# Substitutions in a minibinder against YjhB

The target is the NUDIX-family ADP-ribose pyrophosphatase YjhB from Bacillota.

Target sequence: MELITEIYHGTIGIENSKENIKYEIRKAARAVLINENNKIAVLHVAKDNYYKLPGGGVEGNESIYETLSREVYEEVGSDIEVIDEIGIIFEYRDSFEQLQISYNYLCKTKGELIETEFTQSEIDHKFTLKWMSFDEAVKEIESYNGNKYVAKFISLRDLYILKETEKFLK

Starting binder: MSDASQFTADLLEAFSSLGVSARYIERAAASARRQGRSVIEVEFDKGPLGRLVLRIDVSGETAEVTLERKR

Co-folded model of the target and the binder:
Amino acid sequence: MELITEIYHGTIGIENSKENIKYEIRKAARAVLINENNKIAVLHVAKDNYYKLPGGGVEGNESIYETLSREVYEEVGSDIEVIDEIGIIFEYRDSFEQLQISYNYLCKTKGELIETEFTQSEIDHKFTLKWMSFDEAVKEIESYNGNKYVAKFISLRDLYILKETEKFLK
Amino acid sequence: MSDASQFTADLLEAFSSLGVSARYIERAAASARRQGRSVIEVEFDKGPLGRLVLRIDVSGETAEVTLERKR
Repeated sequence: MELITEIYHGTIGIENSKENIKYEIRKAARAVLINENNKIAVLHVAKDNYYKLPGGGVEGNESIYETLSREVYEEVGSDIEVIDEIGIIFEYRDSFEQLQISYNYLCKTKGELIETEFTQSEIDHKFTLKWMSFDEAVKEIESYNGNKYVAKFISLRDLYILKETEKFLK
Repeated sequence: MSDASQFTADLLEAFSSLGVSARYIERAAASARRQGRSVIEVEFDKGPLGRLVLRIDVSGETAEVTLERKR
């Protein structure tokens, strides 16, 4: 799986840290998930008014694929077929002393859609599932202009994932 | 392979994508074993981030992997 990009403070318009940082590493899995109507799944986070791709952190002893399948099932209500490996993104979140490594996949929905199983945090942040065209997803994710630290990382990260996905859509 | 081995394999793939080759990590691991150490350290430079040290501690039941940024 190839590198897509790295995102650090300079990339999101914040001054880079001058201090030594010991990063705690967090692995995550994420999907560009396409349904039978050629729409992609996008989560609207209404509390901070931004959009993100489905995905999240590895829990316990999960494999990356187990994390991917679990997150999509919880956030979208679908099983998946993995079509391709899009690539890897590194996020240097200096304010959290965290390095997030996201493994990103092109997926298709599989089987019937069921109700989502959002976590309490996702409920508190008012997550809702949306299905939109590829171009709409790019537009909505690219449009984030708020000041929330995590949303700046997420919006830029997911924009890079979508742009890289174009290489696999034929 | 143990769960620790799979965790490390995922991270080796990721750091290989940054240009930290598996061979380089294996060389560092061999050096640590010769010295009786359970900690593997690999240094590399990464542009605007400066010098990075990948640290792999296999002393416990699971591998602990950290990345340190030095100025």

All structures and binding outcomes here were computed, and none was measured in an assay.

## Valine in place of Ala14

Ala14, on the binder's first helix, sat against the target's Phe90, Ile101 and Tyr103. From what the model says, valine there likely diminishes binding greatly. No reliable complex emerged, perhaps because this hydrophobic patch has little room for a branched side chain.

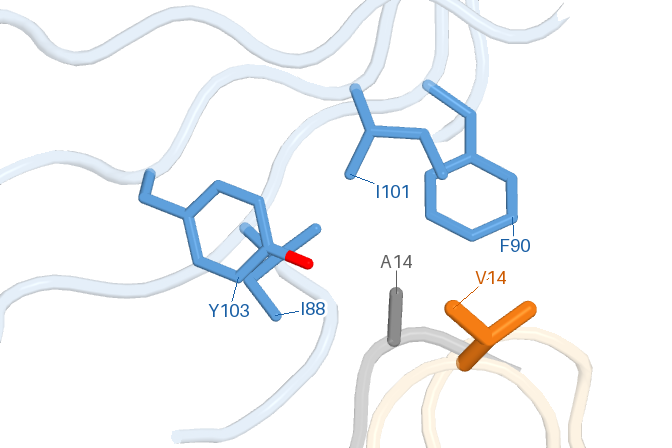
Valine at binder position 14 near target Phe90, Ile101 and Tyr103, with the old side chain gray, the new one orange and target residues blue. In every panel, a dashed line is a polar contact in that particular model; a bond that most other predictions lack is treated as absent in the text.

## Glutamate, leucine, aspartate and glutamine in place of Asp10, Phe15, Ser17 and Pro48

The binder's Asp10 formed a salt bridge with target Lys27, and Phe15 covered target Ile25, Phe90 and Ile101. Ser17 and Pro48 touched target Leu3 and Tyr8, respectively. Once these substitutions were introduced, the variant became a much weaker binder in the prediction. Its placement was uncertain, and no single substitution can be blamed.

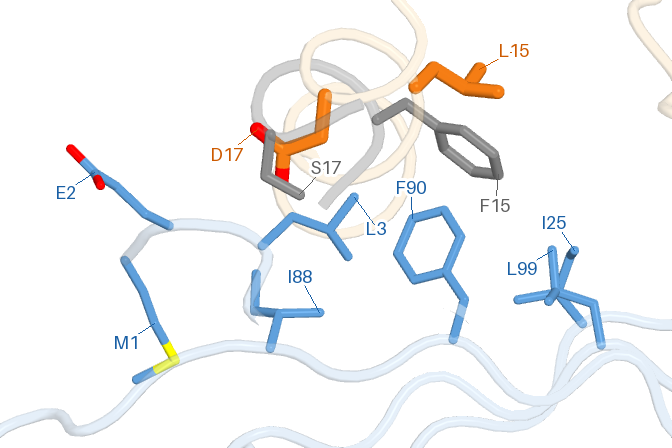
Aspartate at 17 and leucine at 15, with target Leu3, Ile25 and Phe90.

## Phenylalanine in place of Leu18

Binder Leu18, on the first helix, rested on target Leu3, Glu6 and Phe90. The predicted effect of phenylalanine on binding was negative. The ring kept only the Leu3 contact, suggesting that it fit this site less well than flexible leucine.

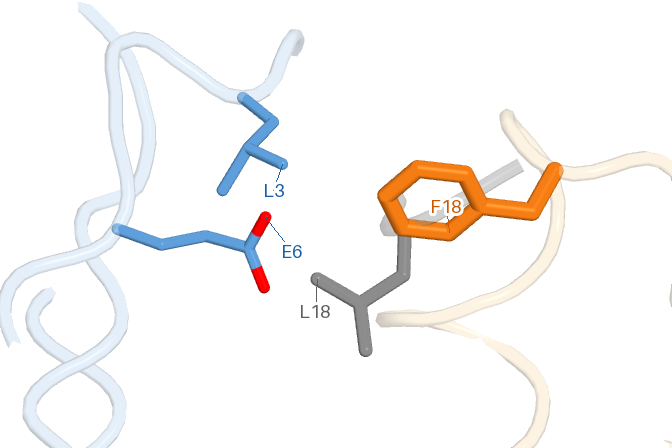
Phenylalanine at 18 near target Leu3 and Glu6, with the old binder overlaid on the new pose.

## Phenylalanine in place of Leu49

Leu49, on the binder's second strand, lay against target Tyr8 and Tyr92. According to the model, phenylalanine likely enhances binding, and this variant became the working design. The ring met both tyrosines, and binder Leu52 also reached Tyr92. An aromatic side chain plausibly offers these rings a broader surface.

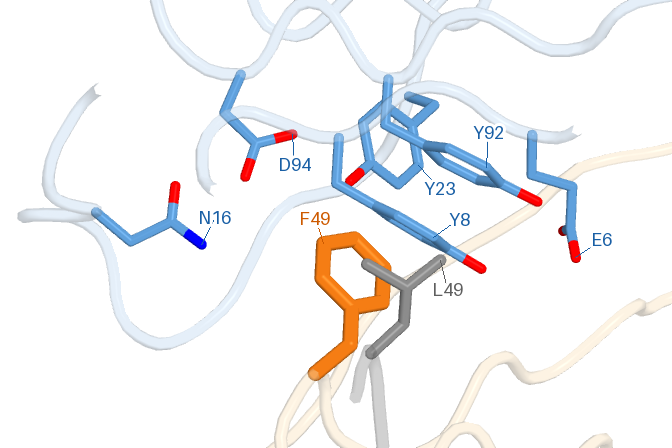
Phenylalanine at 49, with target Tyr8 and Tyr92.

## Tryptophan, tyrosine, glutamine and histidine in place of Asp10, Leu18, Arg69 and Arg71

Binder Asp10 and Arg69 formed salt bridges with target Lys27 and Asp94, respectively. Leu18 touched target Leu3, Glu6 and Phe90, and Arg71 touched target Glu19. With these substitutions in, the variant was predicted to be a far weaker binder. The model could not place it reliably. Removing both charge pairs may have contributed, though the substitutions cannot be separated.

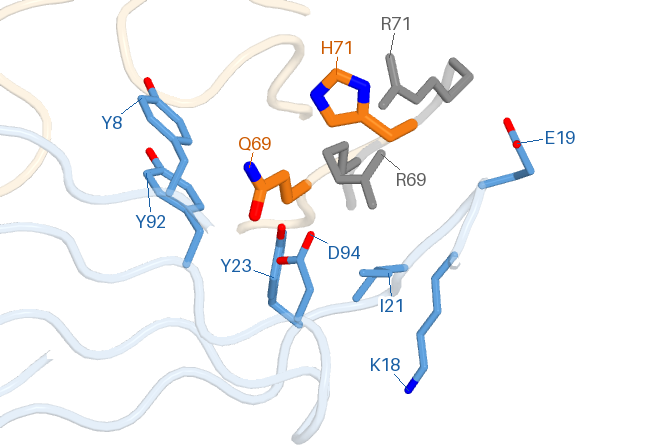
Glutamine at 69 and histidine at 71, overlaid on the earlier pose near target Glu19, Tyr23 and Asp94.

## Tyrosine, leucine, methionine and glycine in place of Phe7, Ala14, Phe15 and Arg71

Binder Phe7 touched target Lys27, Ala14 met Ile101 and Tyr103, Phe15 met Phe90, and Arg71 met Glu19. The computed effect of this set on binding was strongly negative. Binder Tyr7 and Met15 made no lasting contact, Leu14 touched only target Phe90, and Gly71 formed a backbone hydrogen bond with target Glu19. The first helix seems to have seated poorly.

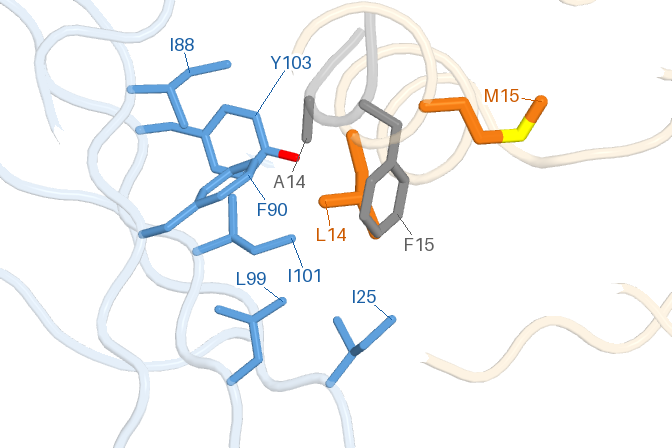
Leucine at 14 and methionine at 15, with target Phe90, Ile101 and Tyr103.

## Arginine in place of Gln6

Gln6, early in the binder's first helix, touched target Ser63. From what the model says, arginine likely improves binding, so it joined Phe49 in the working design. Arg6 held no consistent contact, and the contacts do not explain the gain.

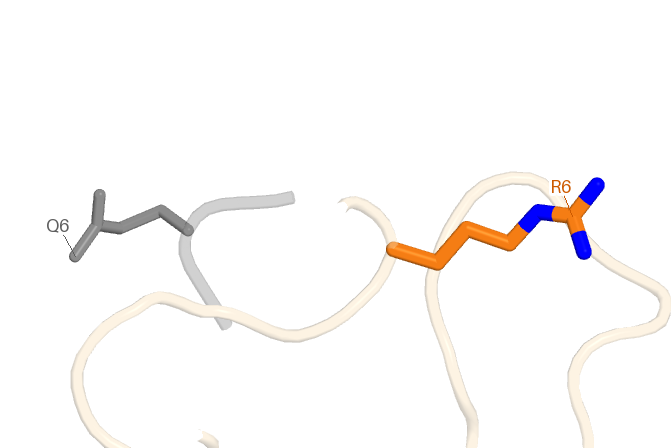
Arginine at 6, with the old binder overlaid on the new pose and no target residue close enough to draw.

## Threonine in place of Ser17

Ser17, on the binder's first helix, leaned on target Leu3. Once threonine was introduced, the variant became a weaker binder in the model. Thr17 reached target Glu2 as well, but binder Asp10 lost close contacts with target Lys27 and Tyr103. The extra methyl may have nudged the helix.

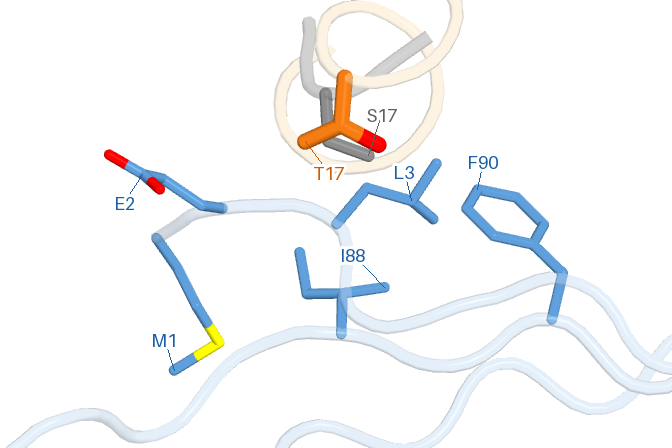
Threonine at 17, with target Glu2 and Leu3.

## Isoleucine in place of Leu11

Leu11, midway along the binder's first helix, lay against target Lys27. The predicted effect of isoleucine on binding was strongly negative. Ile11 touched both Lys27 and Ile25, while binder Asp10 drew away from target Ile64 and Tyr103. Branching next to the backbone may have disturbed the helix's fit.

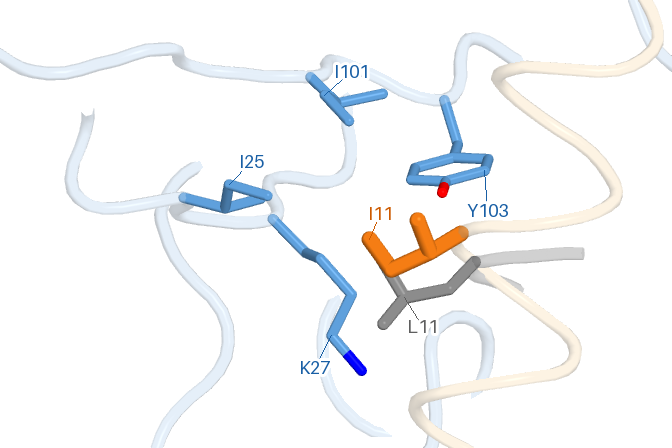
Isoleucine at 11, with target Ile25 and Lys27.

## Alanine, histidine, threonine and aspartate in place of Asp3, Phe7, Ser17 and Glu68

Binder Asp3 and Phe7 had no persistent contacts, while Ser17 touched target Leu3 and Glu68 touched target Lys22. Going by the model, these substitutions together likely enhance binding, and all were carried into the working design.

Ala3 met target Asn61, His7 hydrogen-bonded to Lys27, Thr17 touched Glu2 and Leu3, and Asp68 stayed against Lys22. Binder Arg6 also bonded to the target's Asn61 backbone. Histidine can accept a hydrogen bond from lysine, which phenylalanine's ring does poorly, but no substitution can take sole credit. Threonine alone had been unfavorable, so it may have been merely tolerated.

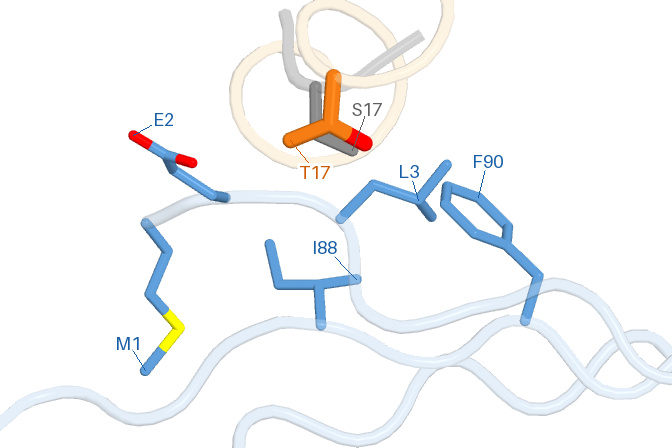
Threonine at 17 in the combined variant, with target Glu2 and Leu3.

## Lysine, lysine, asparagine and valine in place of Leu11, Ala14, Arg69 and Arg71

Binder Leu11 touched target Ile25 and Lys27, and Ala14 faced Ile88, Phe90 and Ile101. Arg69 paired with target Asp94, and Arg71 lay against Glu19. Once these were replaced, the variant was expected to be a much weaker binder. No dependable pose appeared. Burying charge on a hydrophobic face and losing a salt bridge are both plausible causes.

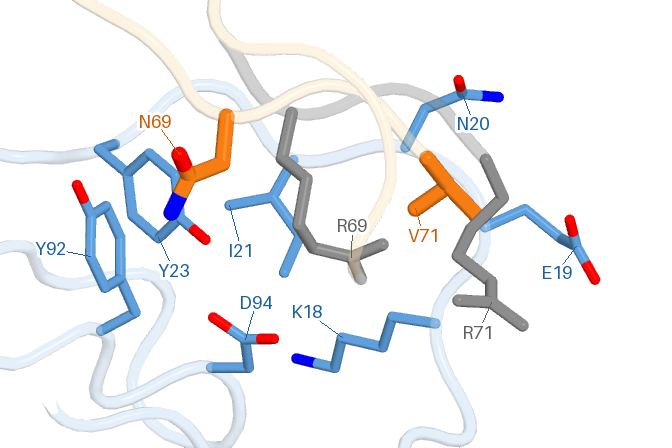
Asparagine at 69 and valine at 71, overlaid on the earlier pose near target Glu19, Tyr23 and Asp94.

## Isoleucine, leucine, glycine and asparagine in place of Leu11, Phe15, Phe49 and Thr66

Binder Leu11 met target Ile25 and Lys27, and Phe15 spanned Ile25, Phe90, Leu99 and Ile101. Phe49 touched target Tyr8, and Thr66 grazed Lys22. The modelled effect on binding was strongly negative. The complex was poorly defined. Ile11 had already fared badly alone, and removing two aromatic rings may have added to the loss.

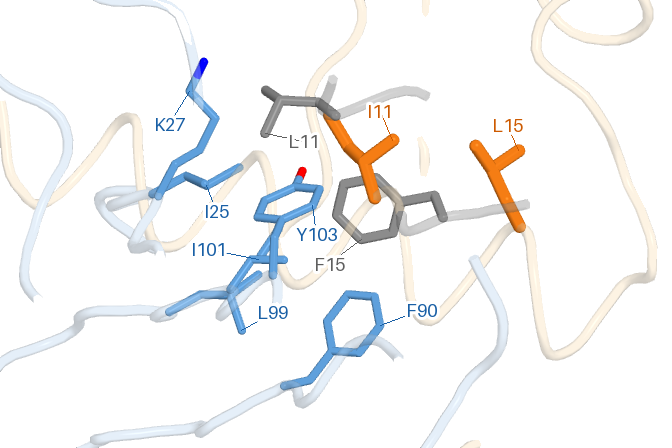
Leucine at 15 and isoleucine at 11, overlaid on the earlier pose near target Ile25, Lys27 and Phe90.

## Arginine in place of Lys46

Lys46, on the binder's first strand, formed a salt bridge with target Glu6. From what the model says, arginine likely diminishes binding. The bridge survived, but binder Leu11 lost target Ile25 and Lys27. The bulkier charged group may have shifted the binder, though the link is unclear.

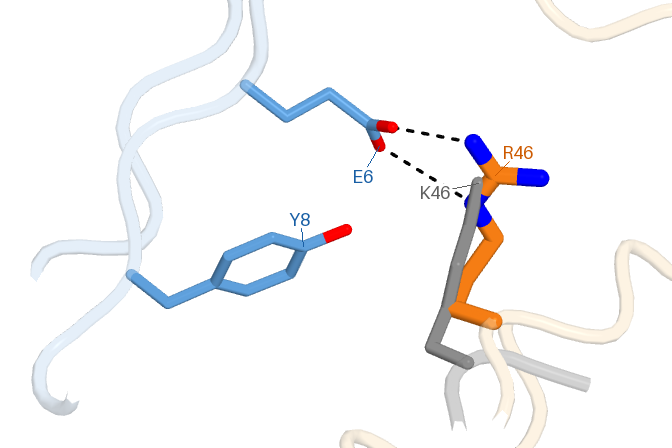
Arginine at 46, with target Glu6 and Tyr8.

## Alanine in place of Val65

Val65, on the binder's third strand, only brushed target Ile25. Once alanine was introduced, the variant became a far weaker binder in the prediction. Ala65 had no stable target contact, and contacts along the first helix rearranged. Valine may matter mainly by supporting the binder's own fold.

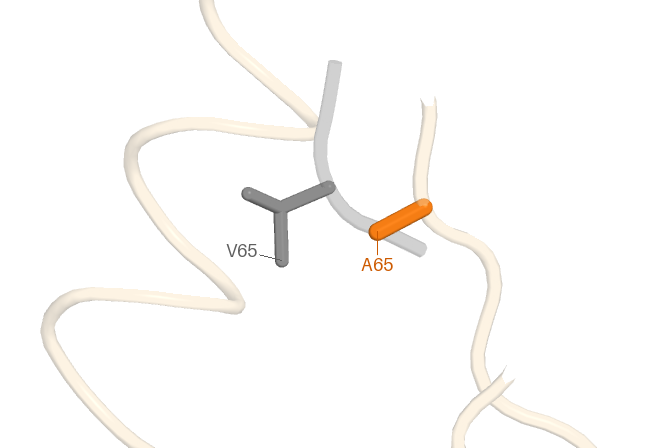
Alanine at 65, with no target residue close enough to draw.

## Valine in place of Leu18

Binder Leu18 still rested on target Leu3, Glu6 and Phe90. The computed effect of valine on binding was strongly negative. The model found no convincing arrangement. Since larger phenylalanine also lost ground, the site seems to suit leucine's particular length and shape.

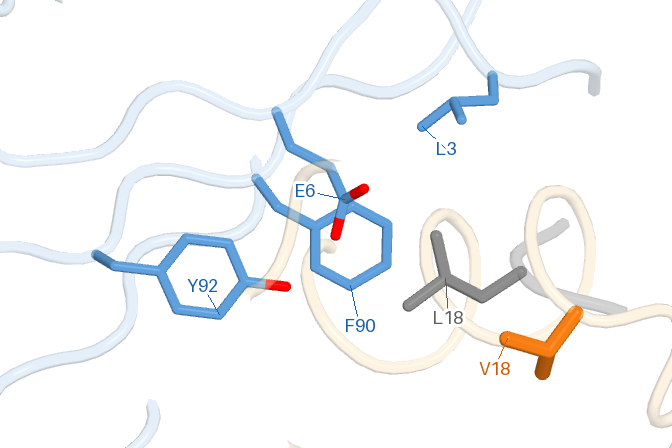
Valine at 18, overlaid on the earlier pose near target Leu3, Glu6 and Phe90.

## The resulting design

The best design overall carried Ala3, Arg6, His7, Thr17, Phe49 and Asp68. It was predicted to bind far better than the starting binder, with a confidently modelled interface.

Final binder: MSAASRHTADLLEAFSTLGVSARYIERAAASARRQGRSVIEVEFDKGPFGRLVLRIDVSGETAEVTLDRKR

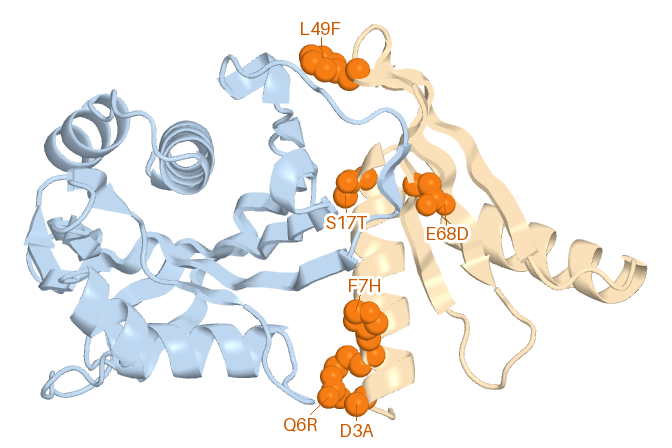
The final complex, with the target pale blue, the binder pale orange and side chains that differ from the start as orange spheres.

## What this target wants from a binder

The predictions favor a helix fitted closely to the target's hydrophobic face around Ile25, Phe90 and Ile101, with small alanine at binder position 14 and leucine at 11 and 18. Phe15 covers that face and Asp10 pairs with target Lys27, although neither was changed alone.

On the binder's sheet, they favor an aromatic ring at 49 beside target Tyr8, lysine at 46 opposite target Glu6, and valine at 65. Binder Leu67 and Arg69 form backbone hydrogen bonds with target Tyr23 and Ile21, and Arg69 adds a salt bridge to target Asp94. Toward the binder's N-terminus, the model preferred arginine at 6, while His7 was favored only as part of a group.

The predictions argue against β-branched side chains at 11, 14 and 18, a ring at 18, arginine at 46, and trimming Val65, however small its contact with the target looks.